# Shaping a minibinder against DecR

The target is DecR, a DNA-binding transcriptional activator from Pseudomonadota: MGMLDKIDRKLLCLLQQDCTLSLQALADAVNLTTTPCWKRLKRLEDDGILLGRVALLDPEKLGLGLTAFVLIKTQHHSSEWYCRFVTVVSEMPEVLGFWRMAGEYDYLMRVQVADMKRYDDFYKRLVNSVPGLSGVTSSFAMEQIKYTTSLPIE

The starting design is an 88-residue minibinder: SNNGSYRVINRRQVAELFEIMRQVLSNFEKMIKDGAPRDKIDEEYKETESAAQIMMDLFRANGFDREAEELRDLFEGRSKAILALLDQ

Here is the predicted structure of the unmutated complex.
């Protein structure tokens, strides 16, 4: 993977602010013609740096107002258990983020659902789908003060 | 599972890349009409040729071989006409 130069970083910053910018607008902003600009964007995609362009949605207005952070401690460390757990969780659409942790807990999930009843439905599916899943701690966000997908890539 | 980006493409994305190539060629034509230096024109041609090759390779990798040939014809036909402007 090559190092990102200043032009690459500016293109990425612009796209994080407004992904609807045209190829011409992006090229103008970095003093390139559209051809080398497009080639840079293609390279950023091929290198796996620019993952895609997506819309941002308000979960409250869509009736998905409950955010849960689910922390897991487990005594299971076999590759078989890990593969089953990861496969099960990765297919659950309620799970917006899933991390293996260092420290006191082994895993963290971010879960988005409509309410506590839907969370309970999700929880039951999780524990029934993953044998031996016992150390589950659920914490619920009271207020979303800040949330952004923008990376500080200056 | 992978993204919706340019790694695996569908027919709509093929059409989008054709539009990008048309835009690129139009900007190349404008560059010549605006009197750009010959070294800039030569550089832009090489960049455009490389972009066309990248698009054709992507089309072929995704089973769009006919569209790859159509893109090649577009690039070759338009670039020949655009470069002829240097004789004016």
């Amino acid at each position: 993977m090559g190092m990102l130069d200043k032009i690459d970083r500016k293109l990425l910053c612009l796209l994080q602010q407004d992904c609807t910018l045209s190829l011409q607008a992006l090229a103008d902003a970095v003093n390139l013609t559209t051809t080398p600009c497009w080639k840079r964007l293609k390279r950023l995609e091929d290198d796996g740096i620019l993952l895609g362009r997506v819309a941002l949605l308000d979960p409250e207005k869509l009736g998905l107002g409950l955010t849960a952070f689910v922390l897991i401690k487990t005594q299971h460390h076999s590759s078989e258990w890990y593969c089953r757990f990861v496969t099960v969780v990765s297919e659950m659409p309620e799970v917006l983020g899933f991390w293996r942790m260092a420290g006191e807990y082994d895993y963290l999930m971010r879960v988005q659902v409509a309410d506590m009843k839907r969370y309970d439905d999700f929880y039951k599916r999780l524990v029934n789908s993953v044998p031996g899943l016992s150390g589950v701690t659920s914490s619920f966000a009271m207020e979303q003060i800040k949330y952004t997908t923008s990376l500080p890539i200056e | 599972s992978n993204n919706g980006s340019y790694r695996v493409i569908n027919r709509r994305q093929v059409a989008e890349l054709f539009e990008i190539m048309r835009q690129v060629l139009s900007n190349f034509e404008k560059m010549i009409k605006d009197g750009a230096p010959r070294d800039k024109i030569d550089e832009e041609y090489k960049e455009t040729e490389s972009a066309a090759q990248i698009m054709m390779d992507l089309f072929r990798a995704n089973g769009f071989d006919r569209e790859a040939e159509e893109l090649r014809d577009l690039f070759e036909g338009r670039s020949k006409a655009i470069l002829a402007l240097l004789d004016q």

The site on DecR centers on a helix carrying T34, T35, P36, W38, K39 and K42, with E45 and D46 farther along. T33 sits in the loop just before it, and L23 and Q24 lie on a neighboring helix. The binder lays its helices 1 and 2 against this mix of hydroxyl groups, nonpolar surface and charges.

All structures and binding outcomes here are computer predictions, not measurements. Each step makes one or more substitutions in the template, meaning the best design so far, and ranks the variant against it.

## The threonine cluster and its neighbors

Step 1 makes N27D on binder helix 1, where the asparagine hydrogen-bonds to DecR's Q24 and T34. The variant is predicted to engage the target far less strongly than the template does. It has no reliable bound pose, so its contacts are unknown. Aspartate has nearly the same shape as asparagine, which suggests that the trouble is the added charge or the loss of the amide's hydrogen-bond donor.

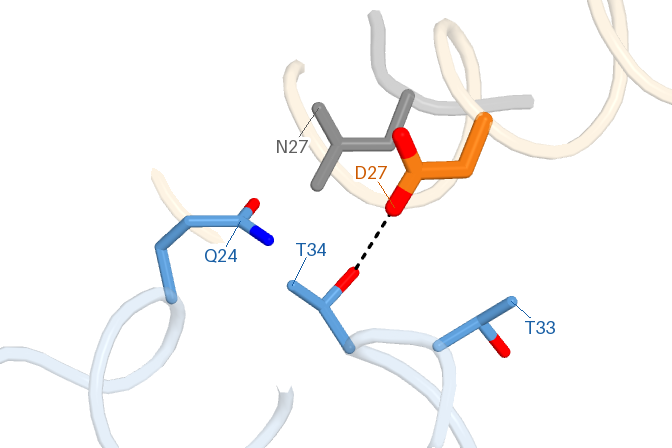
N27D near DecR's Q24, T33 and T34, with the old side chain gray, the new one orange and target residues blue. The close-ups each come from a single predicted structure, whose polar contacts are dashed; the text goes by what most predictions agree on, which may be fewer bonds.

Step 2 tries E44T on binder helix 2. The glutamate hydrogen-bonds to the target's T33 and T35 and rests against T33. With threonine in its place, DecR is expected to find the binder a much looser partner, and no clear binding geometry emerges. Threonine can form hydrogen bonds too, but it probably lacks the reach or the charge to serve those hydroxyls.

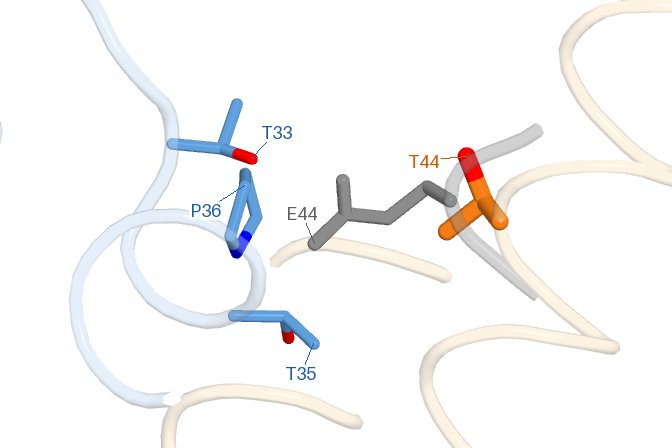
E44T beside the target's T33, T35 and P36.

Step 3 pairs T48L with A51Q on helix 2. The binder's T48 hydrogen-bonds to DecR's T35, while its A51 nestles against DecR's W38 and K39. Assuming the binder acquires both, the modelled complex is far less stable, with an uncertain arrangement. Leucine gives up a hydroxyl and glutamine may crowd a space suited to a methyl group, but their effects cannot be separated.

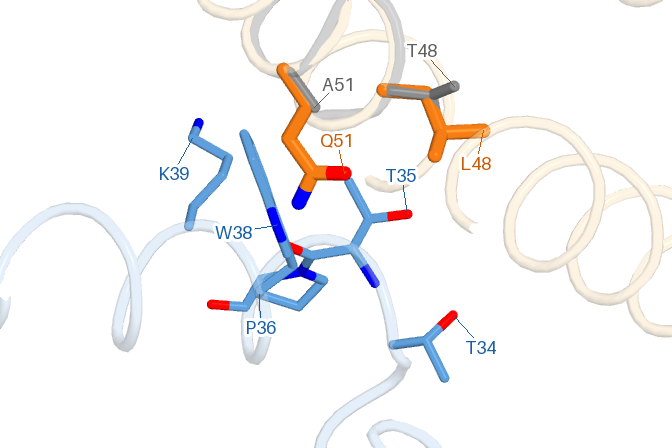
T48L and A51Q laid onto the template's pose, near DecR's T35, W38 and K39.

Step 4 combines E44S and E47G. The binder's E44 bonds to target T33 and T35, and its E47, a turn along the helix, lies against T35 and forms a salt bridge with target K39. This variant is computed to engage DecR much less strongly and cannot be placed with confidence. Losing both carboxylates plausibly strips away polar anchors, and glycine may also loosen the helix.

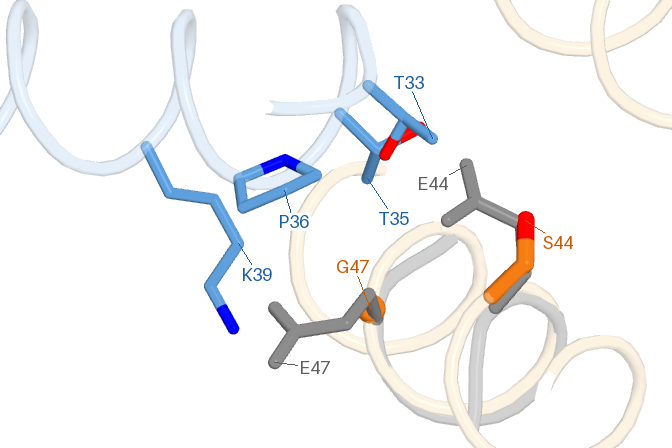
E44S and E47G overlaid on the template's pose, with target T33, T35 and K39.

Step 5 makes E44L and L58S, replacing the binder glutamate at DecR's T33 and T35 and a helix 2 leucine that only grazes DecR's K42. The target is predicted to find this a far looser partner, with no settled pose. Leucine's side chain cannot hydrogen-bond to threonines, a likely cost, though L58S may contribute.

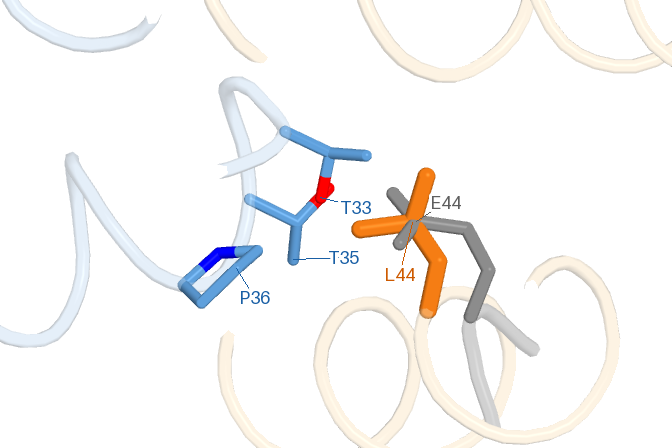
E44L on the template's pose, facing DecR's T33, T35 and P36.

Step 6 tests E44Q alone, putting an amide where the binder's carboxylate meets target T33 and T35. With this substitution, the complex is expected to be much less stable, and its geometry is unresolved. Glutamine keeps the length of glutamate, so reach alone seems insufficient. The target's hydroxyls probably favor a charged carboxylate, which is the stronger hydrogen-bond acceptor.

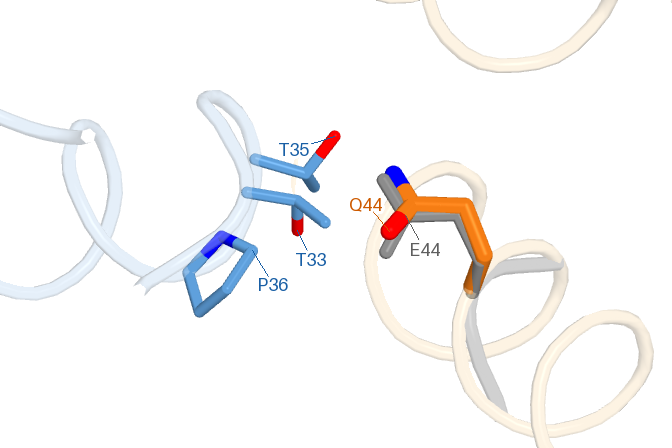
E44Q laid onto the template's pose beside target T33, T35 and P36.

## Around DecR's W38 and K39

Step 7 introduces I20W on helix 1 and A51Y on helix 2. Both original residues press against DecR's W38, and the alanine also meets its K39. In the prediction, the variant engages the target far less strongly and finds no convincing fit. The binder's L17, I54 and M55 already gather around that tryptophan, so there may be no room for added rings.

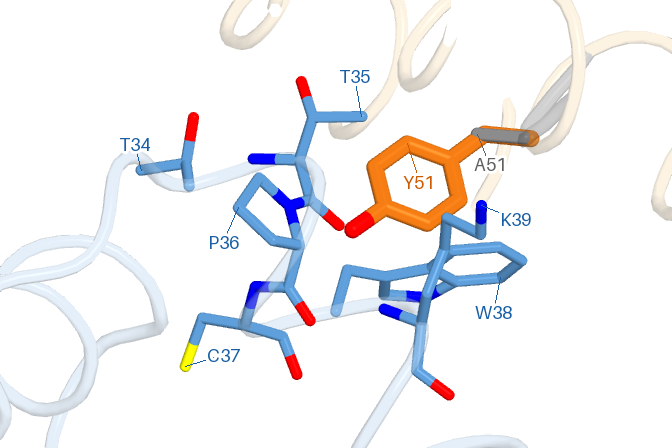
A51Y overlaid on the template's pose, near DecR's T35, W38 and K39.

Step 8 joins E47R to A51S. The binder's glutamate contacts target T35 and pairs with K39, and its alanine sits against target W38 and K39. If both are built in, DecR is expected to find a much looser partner. The new contacts cannot be read reliably. Arginine may be repelled by the lysine, while serine may bring a hydroxyl into a snug nonpolar spot.

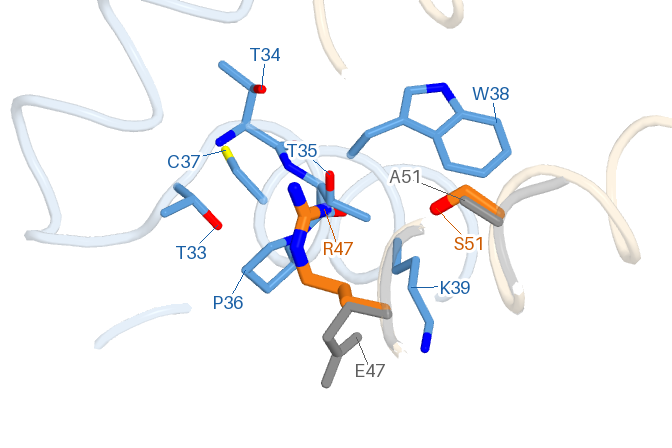
E47R and A51S on the template's pose, with target T35, W38 and K39.

## The charged stretch of the target helix

Step 9 makes S5A and R7Y in a loop near the binder's N-terminus. Here S5 has no lasting contact with the target, and R7 only brushes DecR's E45 and D46. Assuming both substitutions, the computed complex is less stable, a plain drop but smaller than the earlier ones. The pose is again uncertain. Removing a positive charge near an acidic patch could be responsible, although R7Y is not tested alone.

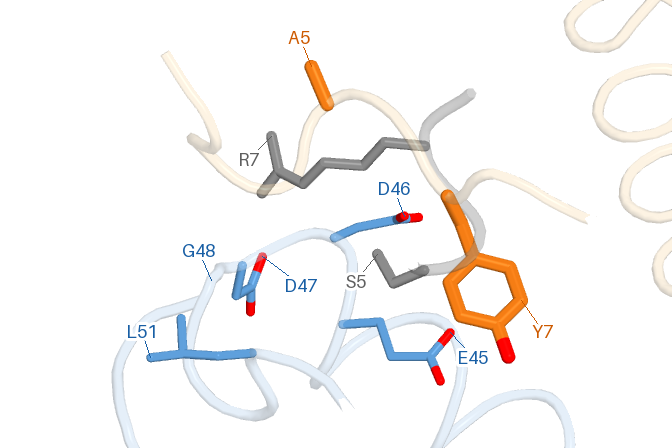
S5A and R7Y near DecR's E45, D46 and D47.

Step 10 brings I54R and L58I to helix 2. The binder's I54 leans on target W38 and K42, and its L58 just reaches K42. The variant is predicted to engage DecR far less strongly, with no trustworthy pose. Arginine would trade a compact hydrophobic contact for a positive charge beside a lysine, which is a plausible cause, though L58I may share the blame.

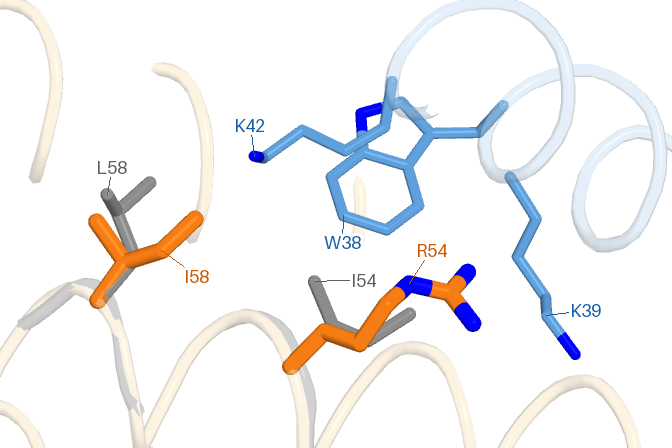
I54R and L58I laid onto the template's pose, by target W38, K39 and K42.

Step 11 tests E47S alone, replacing the binder glutamate that lies on DecR's T35 and bridges to its K39. The target is expected to find this a much looser partner, and no dependable placement results. Serine is short and neutral, so the glutamate's packing, its salt bridge or both appear to matter. The starting design remains the template.

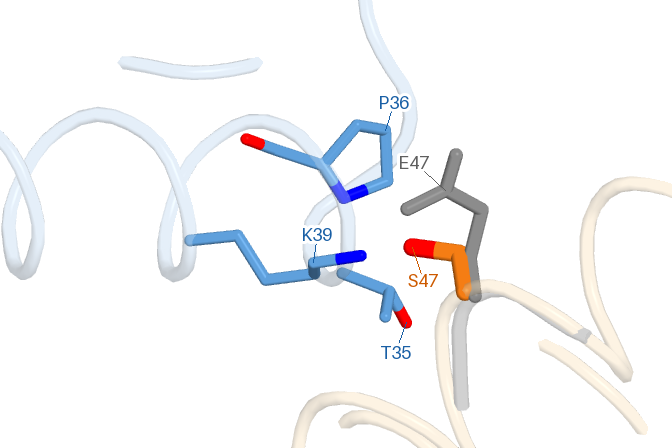
E47S on the template's pose, next to DecR's T35, P36 and K39.

## Where the binder helices flank DecR's T34 and T35

Step 12 makes Q23L on binder helix 1, where glutamine lightly touches the target's L23, Q24 and T34. Once the binder acquires it, the modelled complex is more stable, and this variant becomes the template. The leucine skims the same residues, so the contacts do not explain the gain. Its strong preference for helices is one possible contribution.

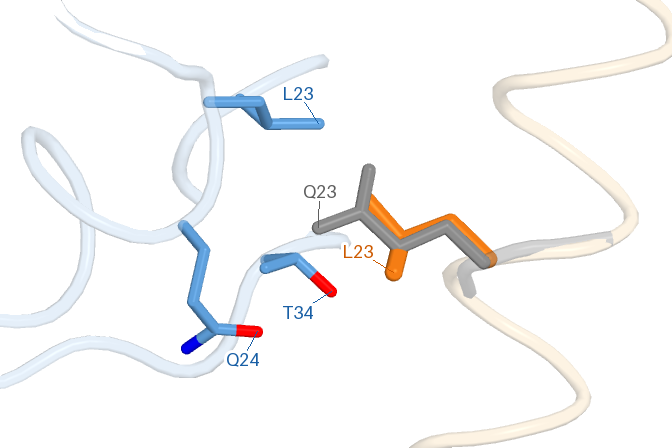
The binder's Q23L beside DecR's own L23, Q24 and T34.

Step 13 adds E44H and S50Y to the new template. The binder's E44 still bonds to target T33 and T35, while its S50, also on helix 2, touches and hydrogen-bonds to target K39. The variant is computed to engage DecR much less strongly and lacks a well-defined pose. Histidine, like every replacement tried at position 44, removes the carboxylate, which may be enough to explain the loss. The tyrosine's own effect is unknown.

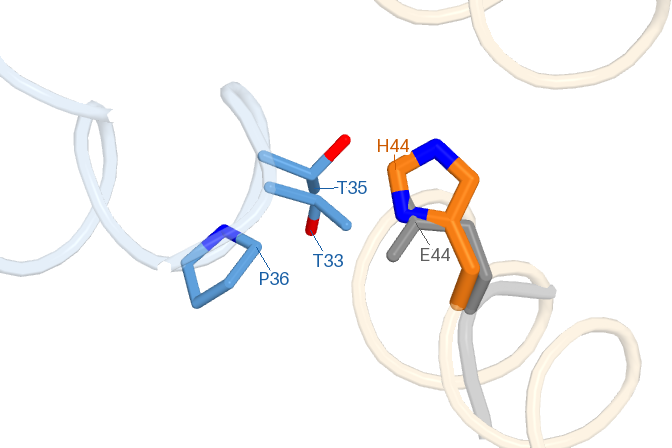
E44H overlaid on the template's pose, with target T33, T35 and P36.

Step 14 combines E47L and L58V. In this template, binder E47 rests on DecR's T35 and P36 and pairs with its K39, while binder L58 grazes its K42. With these substitutions, the target is predicted to find a far looser partner, whose position is unclear. Leucine offers packing but no salt bridge, hinting that charge matters at position 47, although the valine complicates that reading.

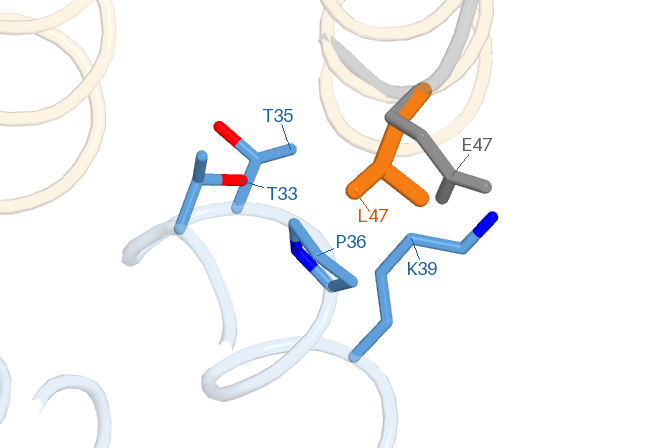
E47L laid onto the template's pose near DecR's T35, P36 and K39.

Step 15 makes V24F on helix 1 and S50E on helix 2. The valine sits against target T34 and T35, and the serine touches and hydrogen-bonds to target K39. Assuming the binder acquires both, the complex is expected to be more stable, and they join Q23L in the template.

The binder's F24 keeps the threonine contacts and extends to DecR's L23 and W38, while its E50 forms a salt bridge with K39. Elsewhere, binder L23 settles against target T34, and binder T48 loses its hydrogen bond to target T35. Broader nonpolar coverage and added charge pairing could each help, but neither substitution can be credited alone.

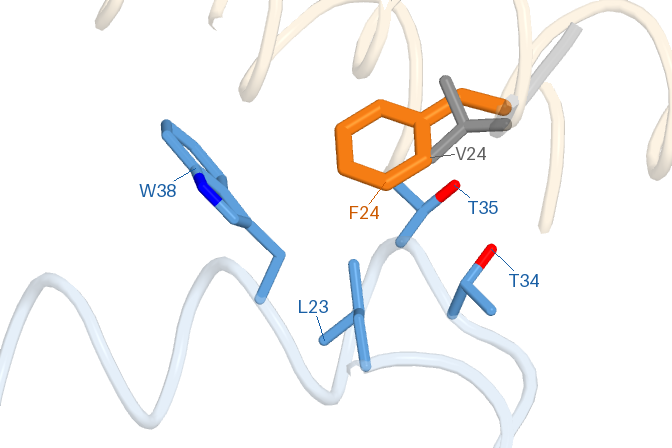
V24F among the target's L23, T34, T35 and W38.

## The binder's N-terminal loop and helix 2

Step 16 pairs S5R with T48M. In the current template, the binder's loop residue S5 hydrogen-bonds to the backbone of DecR's E45, and it rests on DecR's D46, with a hydrogen bond between their backbones. Binder T48 now hardly reaches target T35. The variant is predicted to engage the target more strongly, and both substitutions are carried forward.

The binder's M48 fits against T35, whereas R5 loses the serine's hydrogen bonds and only brushes D46. Nearby, binder R7 gains a salt bridge with target E45, and binder F24 stops packing against target L23. Flexible methionine may fill space that threonine left open, and a more positive loop may suit the acidic patch. Their shares of the gain are unresolved.

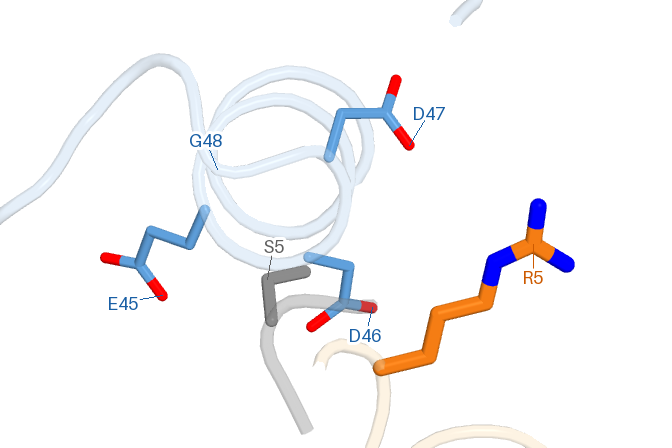
S5R beside DecR's E45, D46 and D47.

Step 17 tries L58Q on helix 2, where the leucine makes only glancing contact with the target's K42. With this substitution, DecR is expected to find an essentially unchanged partner, so the template keeps its leucine. Glutamine does hydrogen-bond to K42, but a bond at the edge of an interface may do little more than replace one to water.

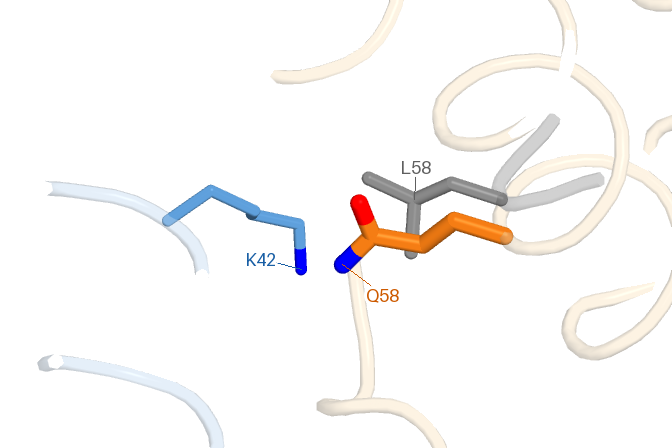
L58Q next to the target's K42.

## The whole interface

The best design carries S5R, Q23L, V24F, T48M and S50E. It has a confidently modelled interface and is predicted to bind far better than the start.

Its sequence is: SNNGRYRVINRRQVAELFEIMRLFLSNFEKMIKDGAPRDKIDEEYKEMEEAAQIMMDLFRANGFDREAEELRDLFEGRSKAILALLDQ

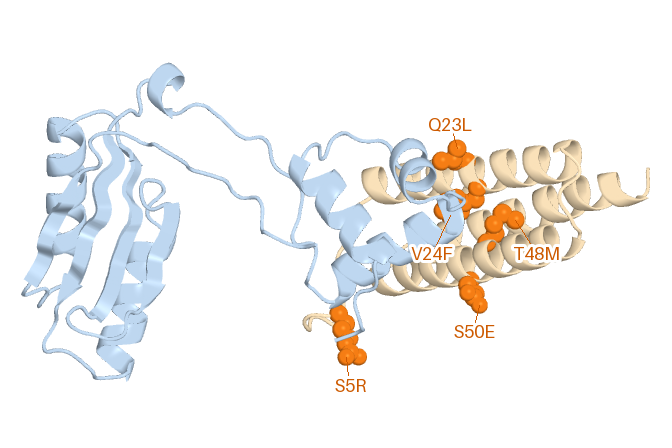
The final complex, with DecR pale blue, the binder pale orange and side chains that differ from the start as orange spheres.

At DecR's threonine cluster, the predictions favor specific polar partners. Binder position 27 calls for asparagine, facing target Q24 and T34. Position 44 calls for glutamate, facing target T33 and T35, and position 47 for another glutamate, lying across target T35 and P36 to reach K39. Single substitutions support all three choices.

Beside these anchors, the predictions favor a hydrophobic surface. The binder's L17, I20, F24, I54, M55 and small A51 surround DecR's W38, while its L23, F24 and M48 cover DecR's T34 and T35. Complementary charges complete the best design, with binder E50 at target K39 and binder R7 at target E45. Most of these preferences rest on paired substitutions or on contacts alone, so they are less certain.

The clearest thing to avoid is altering the polar anchors, even by swapping an acid and its amide. The paired substitutions also caution against enlarging binder position 51 and against placing arginine opposite DecR's K39 or K42.